The site poses a problem of mixed chemistry. On this largely helical face of a DUF5659 domain-containing protein from Arcobacteraceae, leucines and isoleucines lie among lysines and aspartates, so a binder has to cover nonpolar surface while accommodating charges of both signs. Our binder is an antibody Fv. Structures and outcomes here are all computed, so every conclusion about binding is a prediction.

Target: MNNKTTHLINILTQLLDGKKLSSIDIRASNSNQYFCTIKNNGIELIEVIKPNLTNRGYHLERRLNLSDDNLKKAKQYLDKLKGIV

Starting design: VH: DVQLQESGPSLVKPSQTLSLTCSVTGDSSRYFQWSWIRKFPGNRLEYMGYVLGGRITEYNPSLKSRISITRDTSKNQYYLDLNSVTTEDTATYYCANGSTHYWGQGTLVTVSA VL: DIVLTQSPATLSVTPGNSVSLSCRASQSVDNMLHWYQQKSHESPRLLIKYASESASGIPSRFRGRGRGTRFRLSINSVETEDFGMYFCQQTLGYHYTFGGGTKLEIK

The two are predicted to dock like this:
């Protein structure tokens, strides 16, 4: 399993557990690409702009839209990434 | 905070279906993944599966032919059904939230003729 | 399945001393590794989530670290209330698994 797939599984699993995630929580360069990949697979994210505590920049905090339809799509994509089909 | 309480029979005969209820009280709005876990004699824990949202389930592959986890969305309850039990299903059964922050007290179920 | 191997199986310690418990995964689980405590006649209690994040209400003497396949739980200055079983759990795999546990007992 390659690094991109591992990161996507990690992110989706945490989102499905109800966690709020941002690019600063992910130890990968250009980690916003993983959130874009998730959205491109039809999964809705609620994105909130948050100020950084340790610098003057900003980051996006993401969580899943909690509708049953969206949770189903997220679970189906996670299963695909894990090879469960 | 959330509290969970298991209820159901403490003794089930082999070949029958084990059925348990988890009742949830408190602020459950932040949690949408609800799980069953069991502890065998000898302190081995086994994750059995969960229900996500109203109807989305994931089951331990070793149990997939026998297990059903369901939720009544109009109640704060979810359920475990385990079909065709044997003495090897004797365990303490726990319900828990998806991130397993809160566990029920556990209920010992003995499978015996 | 992802196998979690905990060591040692039993750890004897005098209250006031510090200990470190090990959990090793058969393949990478990234940071998706959680620690639970279970005392006699009680339900398991989440101590550490996502390898290093303390659960709500957990004393600061409990600290987790690790990523990938190697994880540790440290307990600084063990108190008498800390004796019991400790389990690790992974939630990266398609099916979640627990380690076999470490028993922390009084020396």
């Amino acid at each position: 399993m390659n690094n991109k797939t591992t990161h996507l599984i990690n992110i989706l699993t945490q989102l499905l557990d109800g966690k709020k995630l941002s690019s600063i929580d992910i130890r990968a360069s250009n980690s916003n690409q993983y959130f874009c990949t998730i959205k491109n697979n039809g999964i809705e994210l609620i994105e909130v702009i948050k100020p950084n505590l340790t610098n003057r920049g900003y980051h996006l905090e993401r969580r899943l839209n909690l509708s049953d339809d969206n949770l189903k799509k997220a679970k189906q994509y996670l299963d695909k990434l894990k090879g469960i089909v | 905070d959330v509290q969970l309480q298991e209820s159901g029979p403490s003794l089930v005969k082999p070949s029958q279906t084990l059925s348990l209820t988890c009742s949830v009280t408190g602020d459950s709005s932040r949690y949408f993944q609800w799980s069953w876990i069991r502890k065998f004699p000898g302190n081995r824990l086994e994750y059995m599966g969960y229900v996500l949202g109203g109807r989305i389930t994931e089951y331990n592959p070793s149990l997939k032919s026998r297990i059903s986890i369901t939720r009544d969305t109009s109640k704060n309850q979810y359920y475990l059904d385990l079909n065709s039990v044997t003495t090897e299903d004797t365990a303490t059964y726990y319900c828990a939230n998806g991130s397993t922050h809160y566990w029920g007290q556990g209920t010992l179920v003995t499978v015996s003729a | 399945d992802i196998v979690l191997t905990q060591s040692p199986a039993t750890l004897s310690v005098t209250p006031g001393n510090s200990v470190s418990l090990s959990c090793r995964a058969s393949q990478s689980v990234d940071n998706m590794l959680h620690w639970y405590q279970q005392k006699s006649h009680e339900s398991p209690r989440l101590l550490i989530k996502y390898a290093s994040e303390s659960a709500s209400g957990i004393p600061s003497r409990f600290r987790g670290r690790g990523r990938g396949t190697r994880f540790r739980l440290s307990i600084n200055s063990v108190e008498t209330e800390d004796f019991g079983m400790y389990f690790c759990q992974q939630t990266l795999g398609y099916h979640y698994t627990f380690g076999g546990g470490t028993k922390l007992e009084i020396k």

Numbering is sequential along each chain. Binder residues carry a VH or VL label, and unlabelled residues belong to the target. At the start, VH lies over Leu16, Leu66 and Leu71, while VL meets Ile9, Asn10 and the region around Lys82. Each candidate is made from the working design, the best so far, and compared with it.

## Candidate 1

After VH Phe32 to Met, VH Ile56 to Tyr and VH Ser99 to Lys, one in each VH CDR, predicted binding is far weaker. Previously, VH Phe32 covered Leu16, Gly18, Leu66 and Leu71, VH Ile56 lay against Leu71, Lys72 and Lys75, and VH Ser99 made a backbone hydrogen bond to Asp17. The variant has no reliable placement, so we cannot single out a cause.

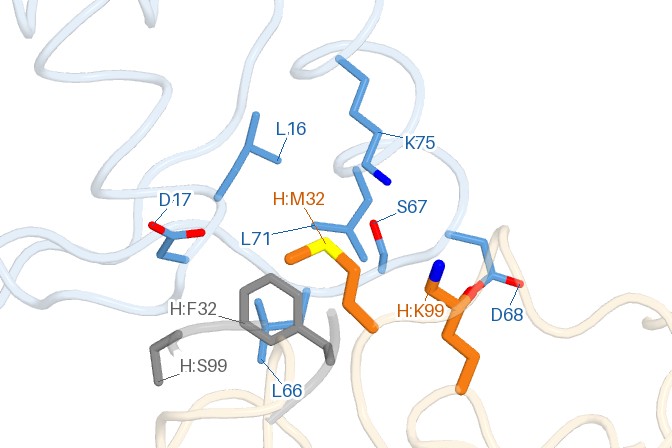
VH Phe32 to Met and VH Ser99 to Lys near Leu16, Asp17 and Leu71, with old side chains gray, new ones orange and target residues blue. Each close-up shows one of several predicted models, with close polar atoms joined by dashes; the text goes by what most predictions agree on, which may be fewer bonds.

## Candidate 2

Introduce VH Tyr50 to Glu (CDR-H2) and VL Tyr94 to Asp (CDR-L3), and you get a steep decline in predicted binding. The tyrosines grazed Lys75 and rested on Ile84, respectively. No dependable complex emerges, possibly because carboxylates are poor replacements for rings beside nonpolar surface.

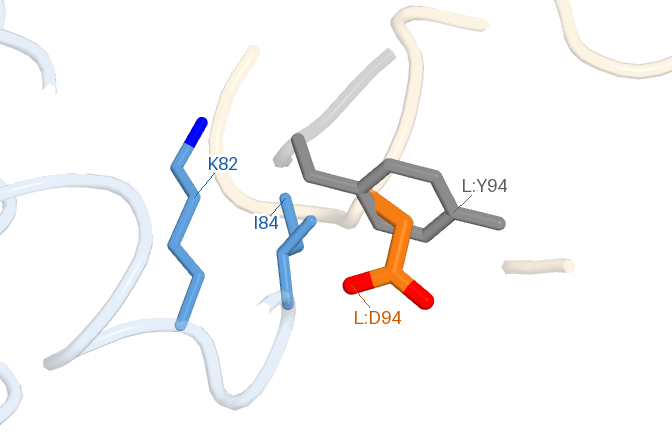
VL Tyr94 to Asp, with Lys82 and Ile84.

## Candidate 3

We expect VH Ile56 to Phe, with VL Asn31 to Pro (CDR-L1), VL Glu53 to Lys (CDR-L2) and VL Gly93 to Glu (CDR-L3), to weaken binding. The Fv docks differently, taking VH residue 56 from Leu71 to Asp17 and Gly18. The three VL positions lose their bonds to Asn10, Lys19 and Lys82, respectively. Reversing a charge that paired with Lys19 may contribute.

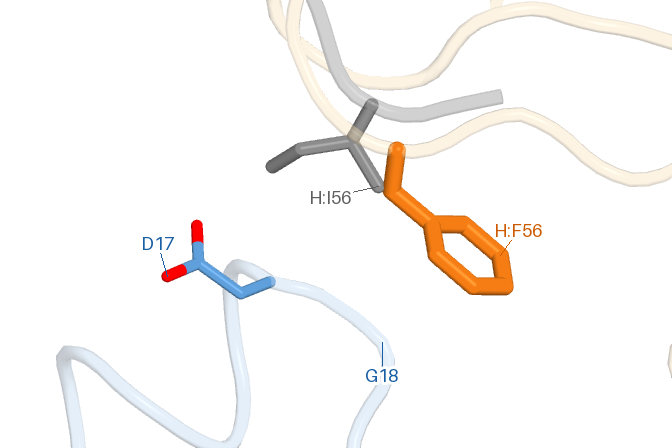
VH Ile56 to Phe near Asp17 and Gly18, with the old binder laid onto the new pose.

## Candidate 4

The variant with VH Gly98 to Lys (CDR-H3), VL Asn31 to Asp, VL Glu53 to Ser and VL Tyr94 to Phe is predicted to bind much less tightly. These positions lay by Asp17, Asn10, Lys19 and Ile84, respectively. Serine cannot keep the Lys19 salt bridge, but with the new arrangement uncertain, that is only one possible cause.

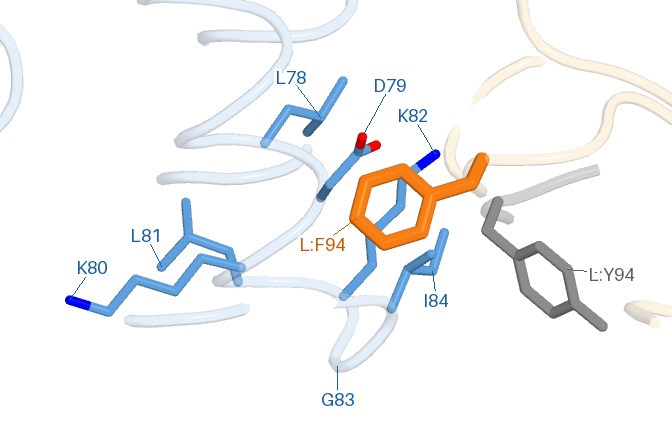
VL Tyr94 to Phe near Lys82 and Ile84, with the variant laid onto the earlier pose.

## Candidate 5

After VH Gly54 to Ser (CDR-H2), VL Thr91 to Ile and VL Tyr94 to Lys (both CDR-L3), the modelled binder holds the target more tightly. VH Ser54 keeps the backbone hydrogen bond to Asp68 and adds another, as suits a hydroxyl beside a carboxylate. VL residue 91, formerly brushing Thr13, makes a backbone hydrogen bond to Lys82, and VL Lys94 still rests on Ile84. Although VL Tyr50 loses its bond to Asp17, all three changes enter the working design.

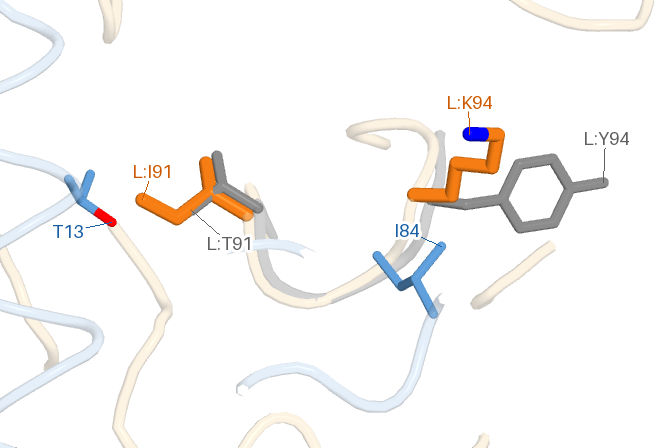
VL Tyr94 to Lys and VL Thr91 to Ile, with Thr13 and Ile84 and the old binder laid onto the new pose.

## Candidate 6

Introduce VH Ser29 to Val and VH Phe32 to Tyr (CDR-H1) with VL Leu92 to Glu (CDR-L3), and predicted binding falls sharply. VH Ser29 only skimmed Leu66, but VH Phe32 sat among leucines and VL Leu92 against Ile9. No credible pose remains. Putting polar groups into both nonpolar contacts is a plausible explanation.

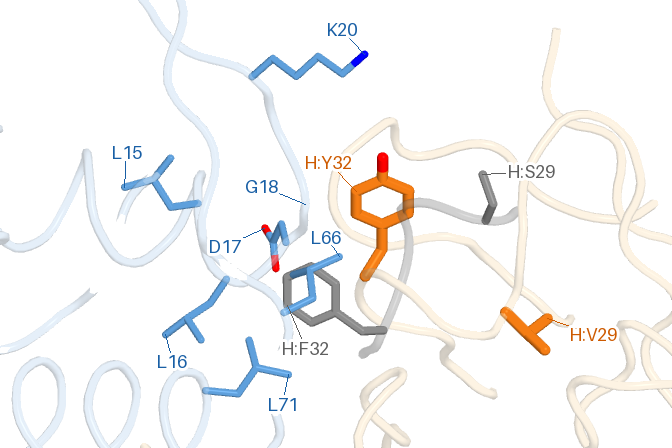
VH Phe32 to Tyr and VH Ser29 to Val, with Leu16, Leu66 and Leu71.

## Candidate 7

Together, VH Glu58 to Pro (CDR-H2), VH Gly98 to Phe, VL Asp30 to Ser (CDR-L1) and VL Lys94 to Arg are expected to weaken binding greatly. The VH Glu58 salt bridge to Lys75 disappears, and neighbouring residues lose contacts with Leu16, Asp68 and Leu71, suggesting that proline disturbs the loop. VH Phe98 only grazes Thr13 and Leu16, while the VL positions loosen on Thr6 and Ile84.

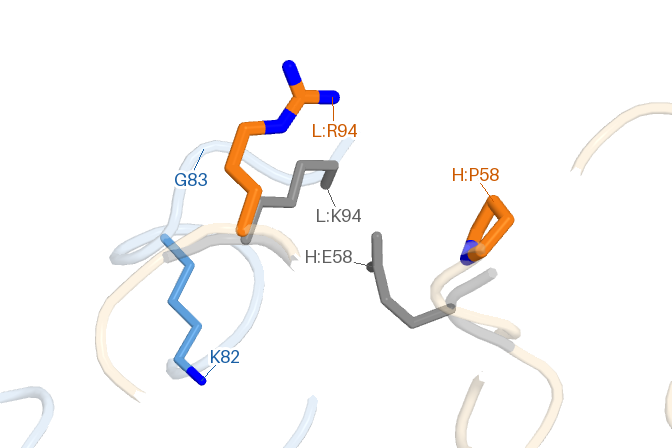
VL Lys94 to Arg and VH Glu58 to Pro, with Lys82 and Gly83 and the old binder laid onto the new pose.

## Candidate 8

With VH Arg30 to Lys (CDR-H1), VL Tyr50 to Ala (CDR-L2) and VL Leu92 to Thr, the variant is predicted to bind far less tightly. VH Arg30 hardly reached Gly18, whereas the VL residues covered Gln14 and Ile9. Shrinking both probably removes useful surface, though there is no trustworthy complex to inspect.

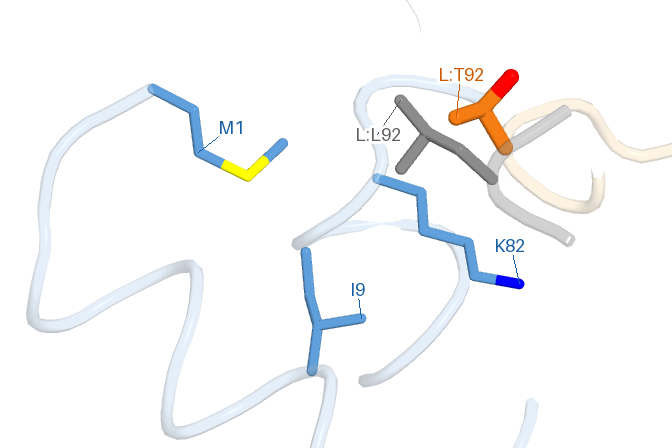
VL Leu92 to Thr, with Met1, Ile9 and Lys82.

## Candidate 9

After VH Gln33 to Val (CDR-H1), VH Gly53 to Leu, VH Glu58 to Tyr and VL Gly93 to Ala, the predicted hold is looser. VH residue 33 loses its hydrogen bond to the Leu16 backbone, and VH residue 58 loses Lys75. In a different docking arrangement, VH Leu53 meets Lys20, whereas the glycine lay by Asp68 and Leu71. VL residue 93 moves from Lys82 toward Asp68. Lost polar anchors and added bulk could both be responsible.

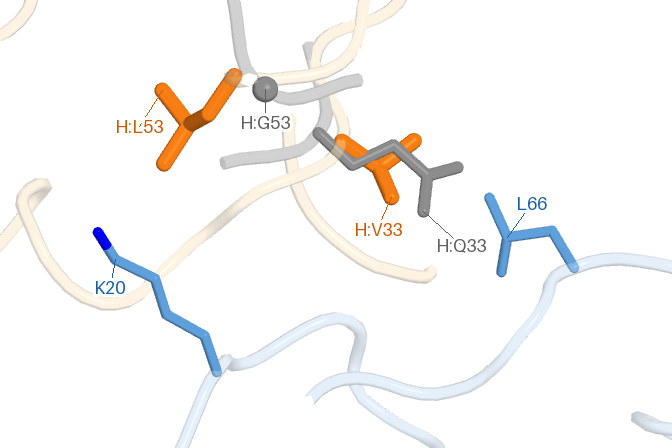
VH Gln33 to Val and VH Gly53 to Leu, with Lys20 and Leu66 and the old binder laid onto the new pose.

## Candidate 10

Introduce VH Leu52 to Gly (CDR-H2) and VH Ser99 to Thr, and computed binding declines. Asp17 gains hydrogen bonds from VH Thr99 and VH Asn97. However, glycine gives up the leucine's contacts with Leu16, Leu71 and Lys75, and VH Ser54 loses its backbone bond to Asp68. Extra hydrogen bonds apparently do not repay this loss of packing.

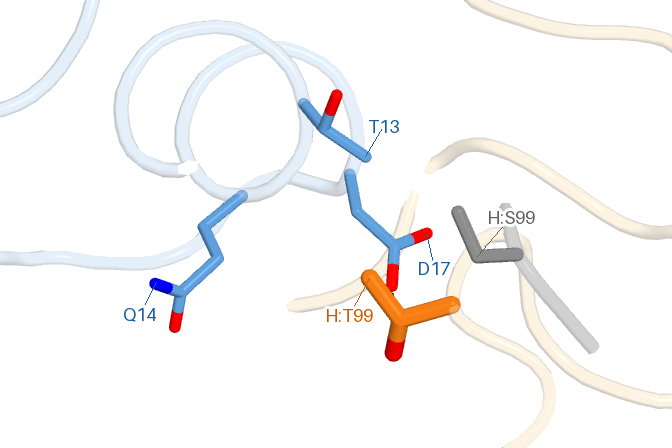
VH Ser99 to Thr, with Thr13, Gln14 and Asp17.

## Candidate 11

We expect VH Arg30 to Lys and VH Phe32 to Leu to leave binding about unchanged, and neither is kept. VH residue 30 remains peripheral. VH Leu32 misses Leu71 but still covers Leu16, Gly18 and Leu66, so a ring seems dispensable here. The tolerated lysine also points toward the VL changes as the trouble in candidate 8.

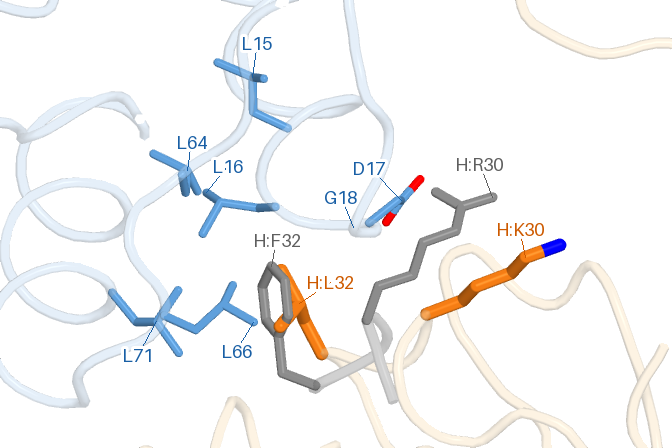
VH Phe32 to Leu and VH Arg30 to Lys, with Leu16, Gly18, Leu66 and Leu71.

## Candidate 12

The variant combining VH Gly53 to Tyr and VL Leu92 to Phe is predicted to bind less tightly. VL Phe92 extends the Ile9 contact to Met1 and Thr6. VH Tyr53 finds no stable partner, however, and nearby VH residues lose contacts with Leu71, Leu16 and Asp68. Since the losses cluster in VH, the bulky tyrosine is the likelier cause.

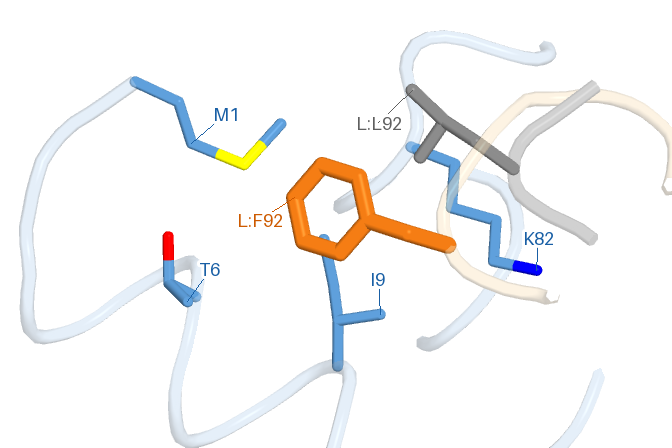
VL Leu92 to Phe, with Met1, Thr6, Ile9 and Lys82.

## Candidate 13

After VH Leu52 to Lys, VH Ser54 to Gly and VL Leu92 to Gly, the modelled hold is far looser, with no convincing placement. The changes put a charge where leucine met Leu16, Leu71 and Lys75, remove the hydroxyl beside Asp68, and delete the side chain that covered Ile9. Each could contribute.

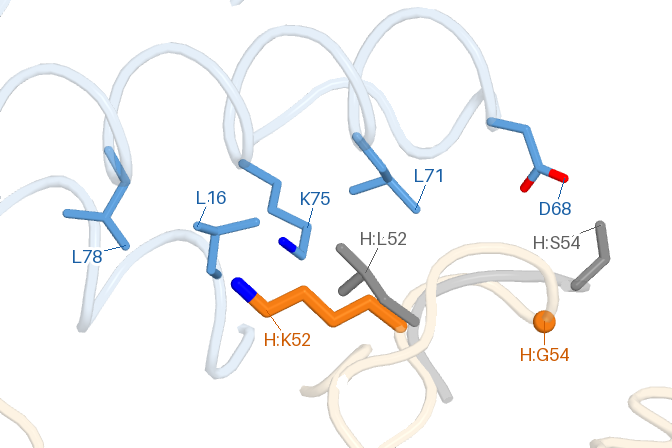
VH Leu52 to Lys and VH Ser54 to Gly near Leu16, Asp68 and Leu71, with the variant laid onto the earlier pose.

## Candidate 14

Introduce VH Tyr31 to Pro (CDR-H1), VL Tyr50 to Glu, VL Leu92 to Val and VL Tyr96 to Val (CDR-L3), and predicted binding drops. The Fv shifts: VL residue 50 leaves Gln14 to bond with Asn10 and Arg27, VH Pro31 settles on Asp17, VL Val92 meets Met1 as well as Ile9, and VL Val96 loses a faint Lys82 contact. Despite new hydrogen bonds, VH Phe32 leaves Leu71 and VH Ser54 leaves Asp68, which may be the greater cost.

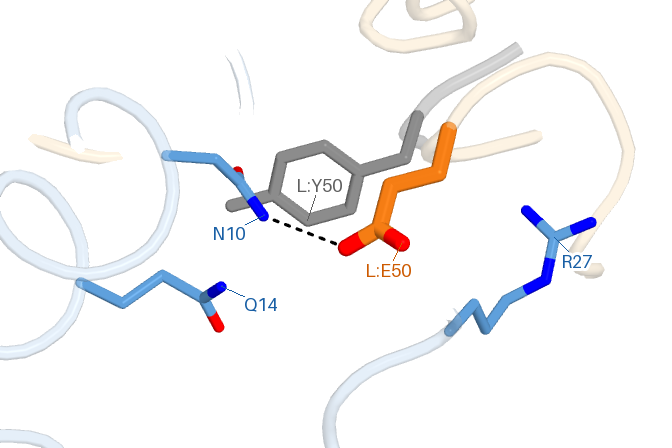
VL Tyr50 to Glu near Asn10, Gln14 and Arg27, with the old binder laid onto the new pose.

## Candidate 15

VH Phe32 to Leu with VH Arg55 to Pro (CDR-H2) is expected to leave binding much as it is, and the pair is not retained. VH Leu32 again misses Leu71, this time adding a backbone hydrogen bond with Asp17. VH residue 55 loses a marginal Asp68 contact, and VH Ser54 loses its backbone bond there, so that bond alone seems not to be essential.

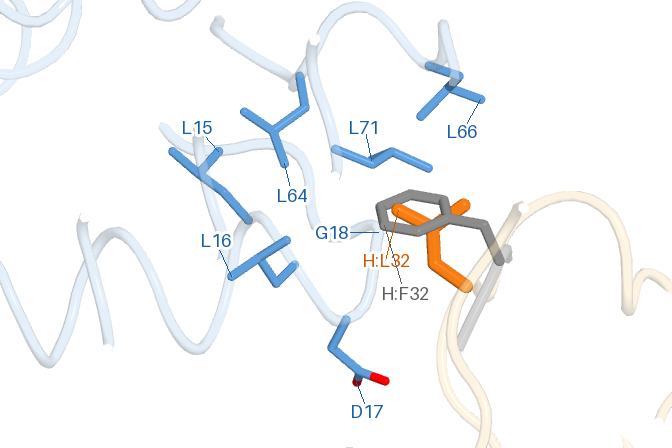
VH Phe32 to Leu, with Leu16, Asp17, Gly18 and Leu66.

## Candidate 16

The CDR-H2 variant with VH Leu52 to Val, VH Gly53 to Ala, VH Ser54 to Arg and VH Glu58 to Arg is predicted to bind less tightly. VH Arg54 forms a salt bridge with Asp68, which VH Ala53 just brushes. But the shorter VH Val52 no longer reaches Leu16 or Leu71, and VH Arg58 abandons Lys75 for Ile84, plausibly through charge repulsion.

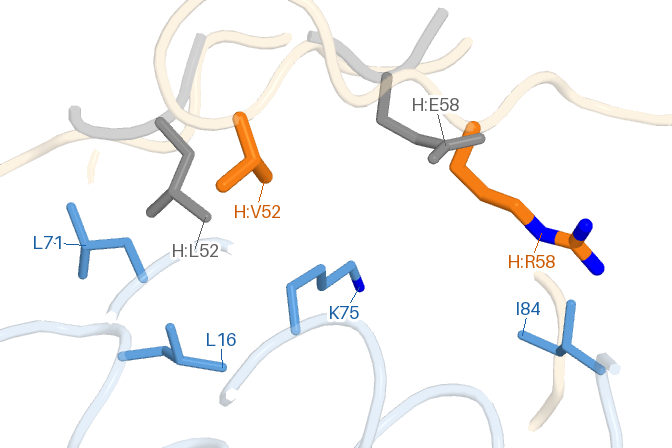
VH Glu58 to Arg and VH Leu52 to Val, with Leu16, Leu71, Lys75 and Ile84.

## Candidate 17

After VH Thr100 to Arg (CDR-H3) and VL Leu92 to Phe, the predicted hold is tighter, and both join the working design. VL Phe92 adds Met1 to the Ile9 contact. VH Arg100 just reaches Asp17, where threonine made no lasting contact, and may offer some electrostatic attraction. Neither change is isolated, but the result strengthens our suspicion of VH Tyr53 in candidate 12.

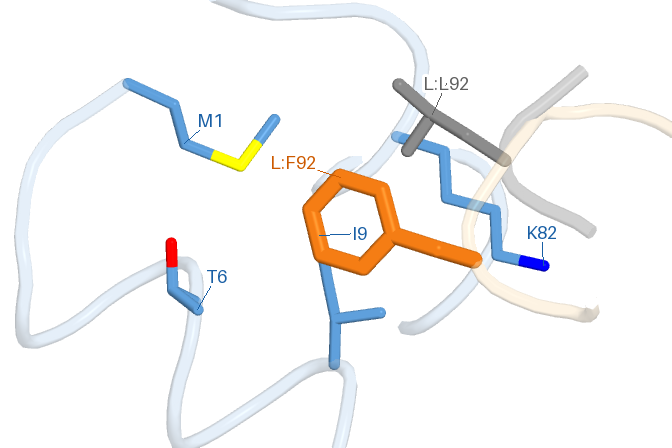
VL Leu92 to Phe, with Met1, Thr6, Ile9 and Lys82.

## Candidate 18

Introduce VH Arg30 to Ser, VH Phe32 to Pro, VL Asp30 to Ile and VL Met32 to Leu, all in the first CDRs, and predicted binding improves. VH Pro32 keeps Gly18, Leu66 and Leu71 while trading Leu16 for Asp17, and VH Ser30 comes lightly against Gly18 and Leu66. VL residue 30 moves from Thr6 onto Met1 and Ile9, surfaces that should suit isoleucine better than aspartate. VL Leu32 keeps Ile9 but releases Asn10 and Thr13. Elsewhere, VL Tyr50 picks up Thr13, VL Arg67 bonds to Thr6, and VL Phe92 leaves Ile9. All four changes are kept and share the credit.

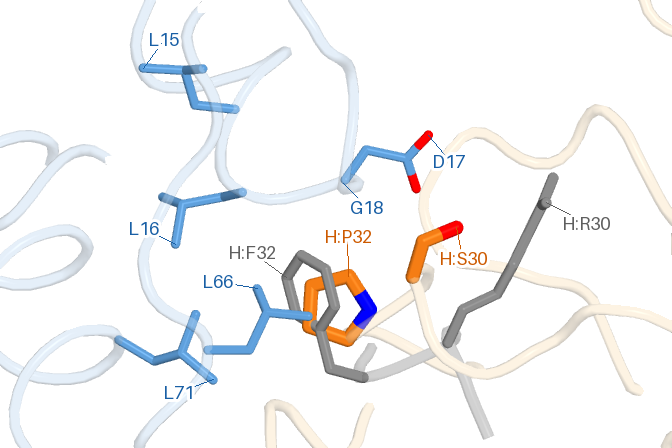
VH Phe32 to Pro and VH Arg30 to Ser, with Asp17, Gly18, Leu66 and Leu71.

## What this target wants

The best design combines the changes from candidates 5, 17 and 18. It is predicted to bind far better than the starting design, and its interface is modelled with confidence.

Final design: VH: DVQLQESGPSLVKPSQTLSLTCSVTGDSSSYPQWSWIRKFPGNRLEYMGYVLGSRITEYNPSLKSRISITRDTSKNQYYLDLNSVTTEDTATYYCANGSRHYWGQGTLVTVSA VL: DIVLTQSPATLSVTPGNSVSLSCRASQSVINLLHWYQQKSHESPRLLIKYASESASGIPSRFRGRGRGTRFRLSINSVETEDFGMYFCQQIFGKHYTFGGGTKLEIK

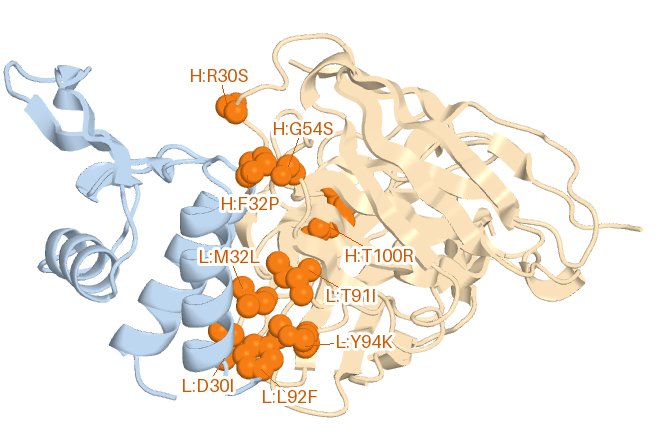
The final complex, with the target pale blue, the binder pale orange and side chains that differ from the start shown as orange spheres.

The predictions favor covering two nonpolar patches. Around Leu16, Leu66 and Leu71, they favor leucine at VH 52, isoleucine at VH 56, and proline, leucine or phenylalanine at VH 32. Around Met1 and Ile9, they favor substantial nonpolar side chains at VL 30, 32 and 92, with VL Tyr50 covering nearby Thr13 and Gln14.

Around these patches, the favored design supplies matched polar partners: VH Ser54 for Asp68, VH Glu58 for Lys75, VL Asn31 for Asn10, and VL Lys94, which ends up paired with Asp79. The CDR-L3 backbone bonds to Lys82.

The predictions disfavor shrinking or charging VH Leu52, enlarging VH Gly53, replacing VH Glu58 or VL Tyr50, and putting glycine or a polar residue at VL 92. Every candidate combines changes, so these preferences are inferences. Their common theme is that a new hydrogen bond or salt bridge tends not to improve predicted binding when it comes at the expense of the packing around Leu71.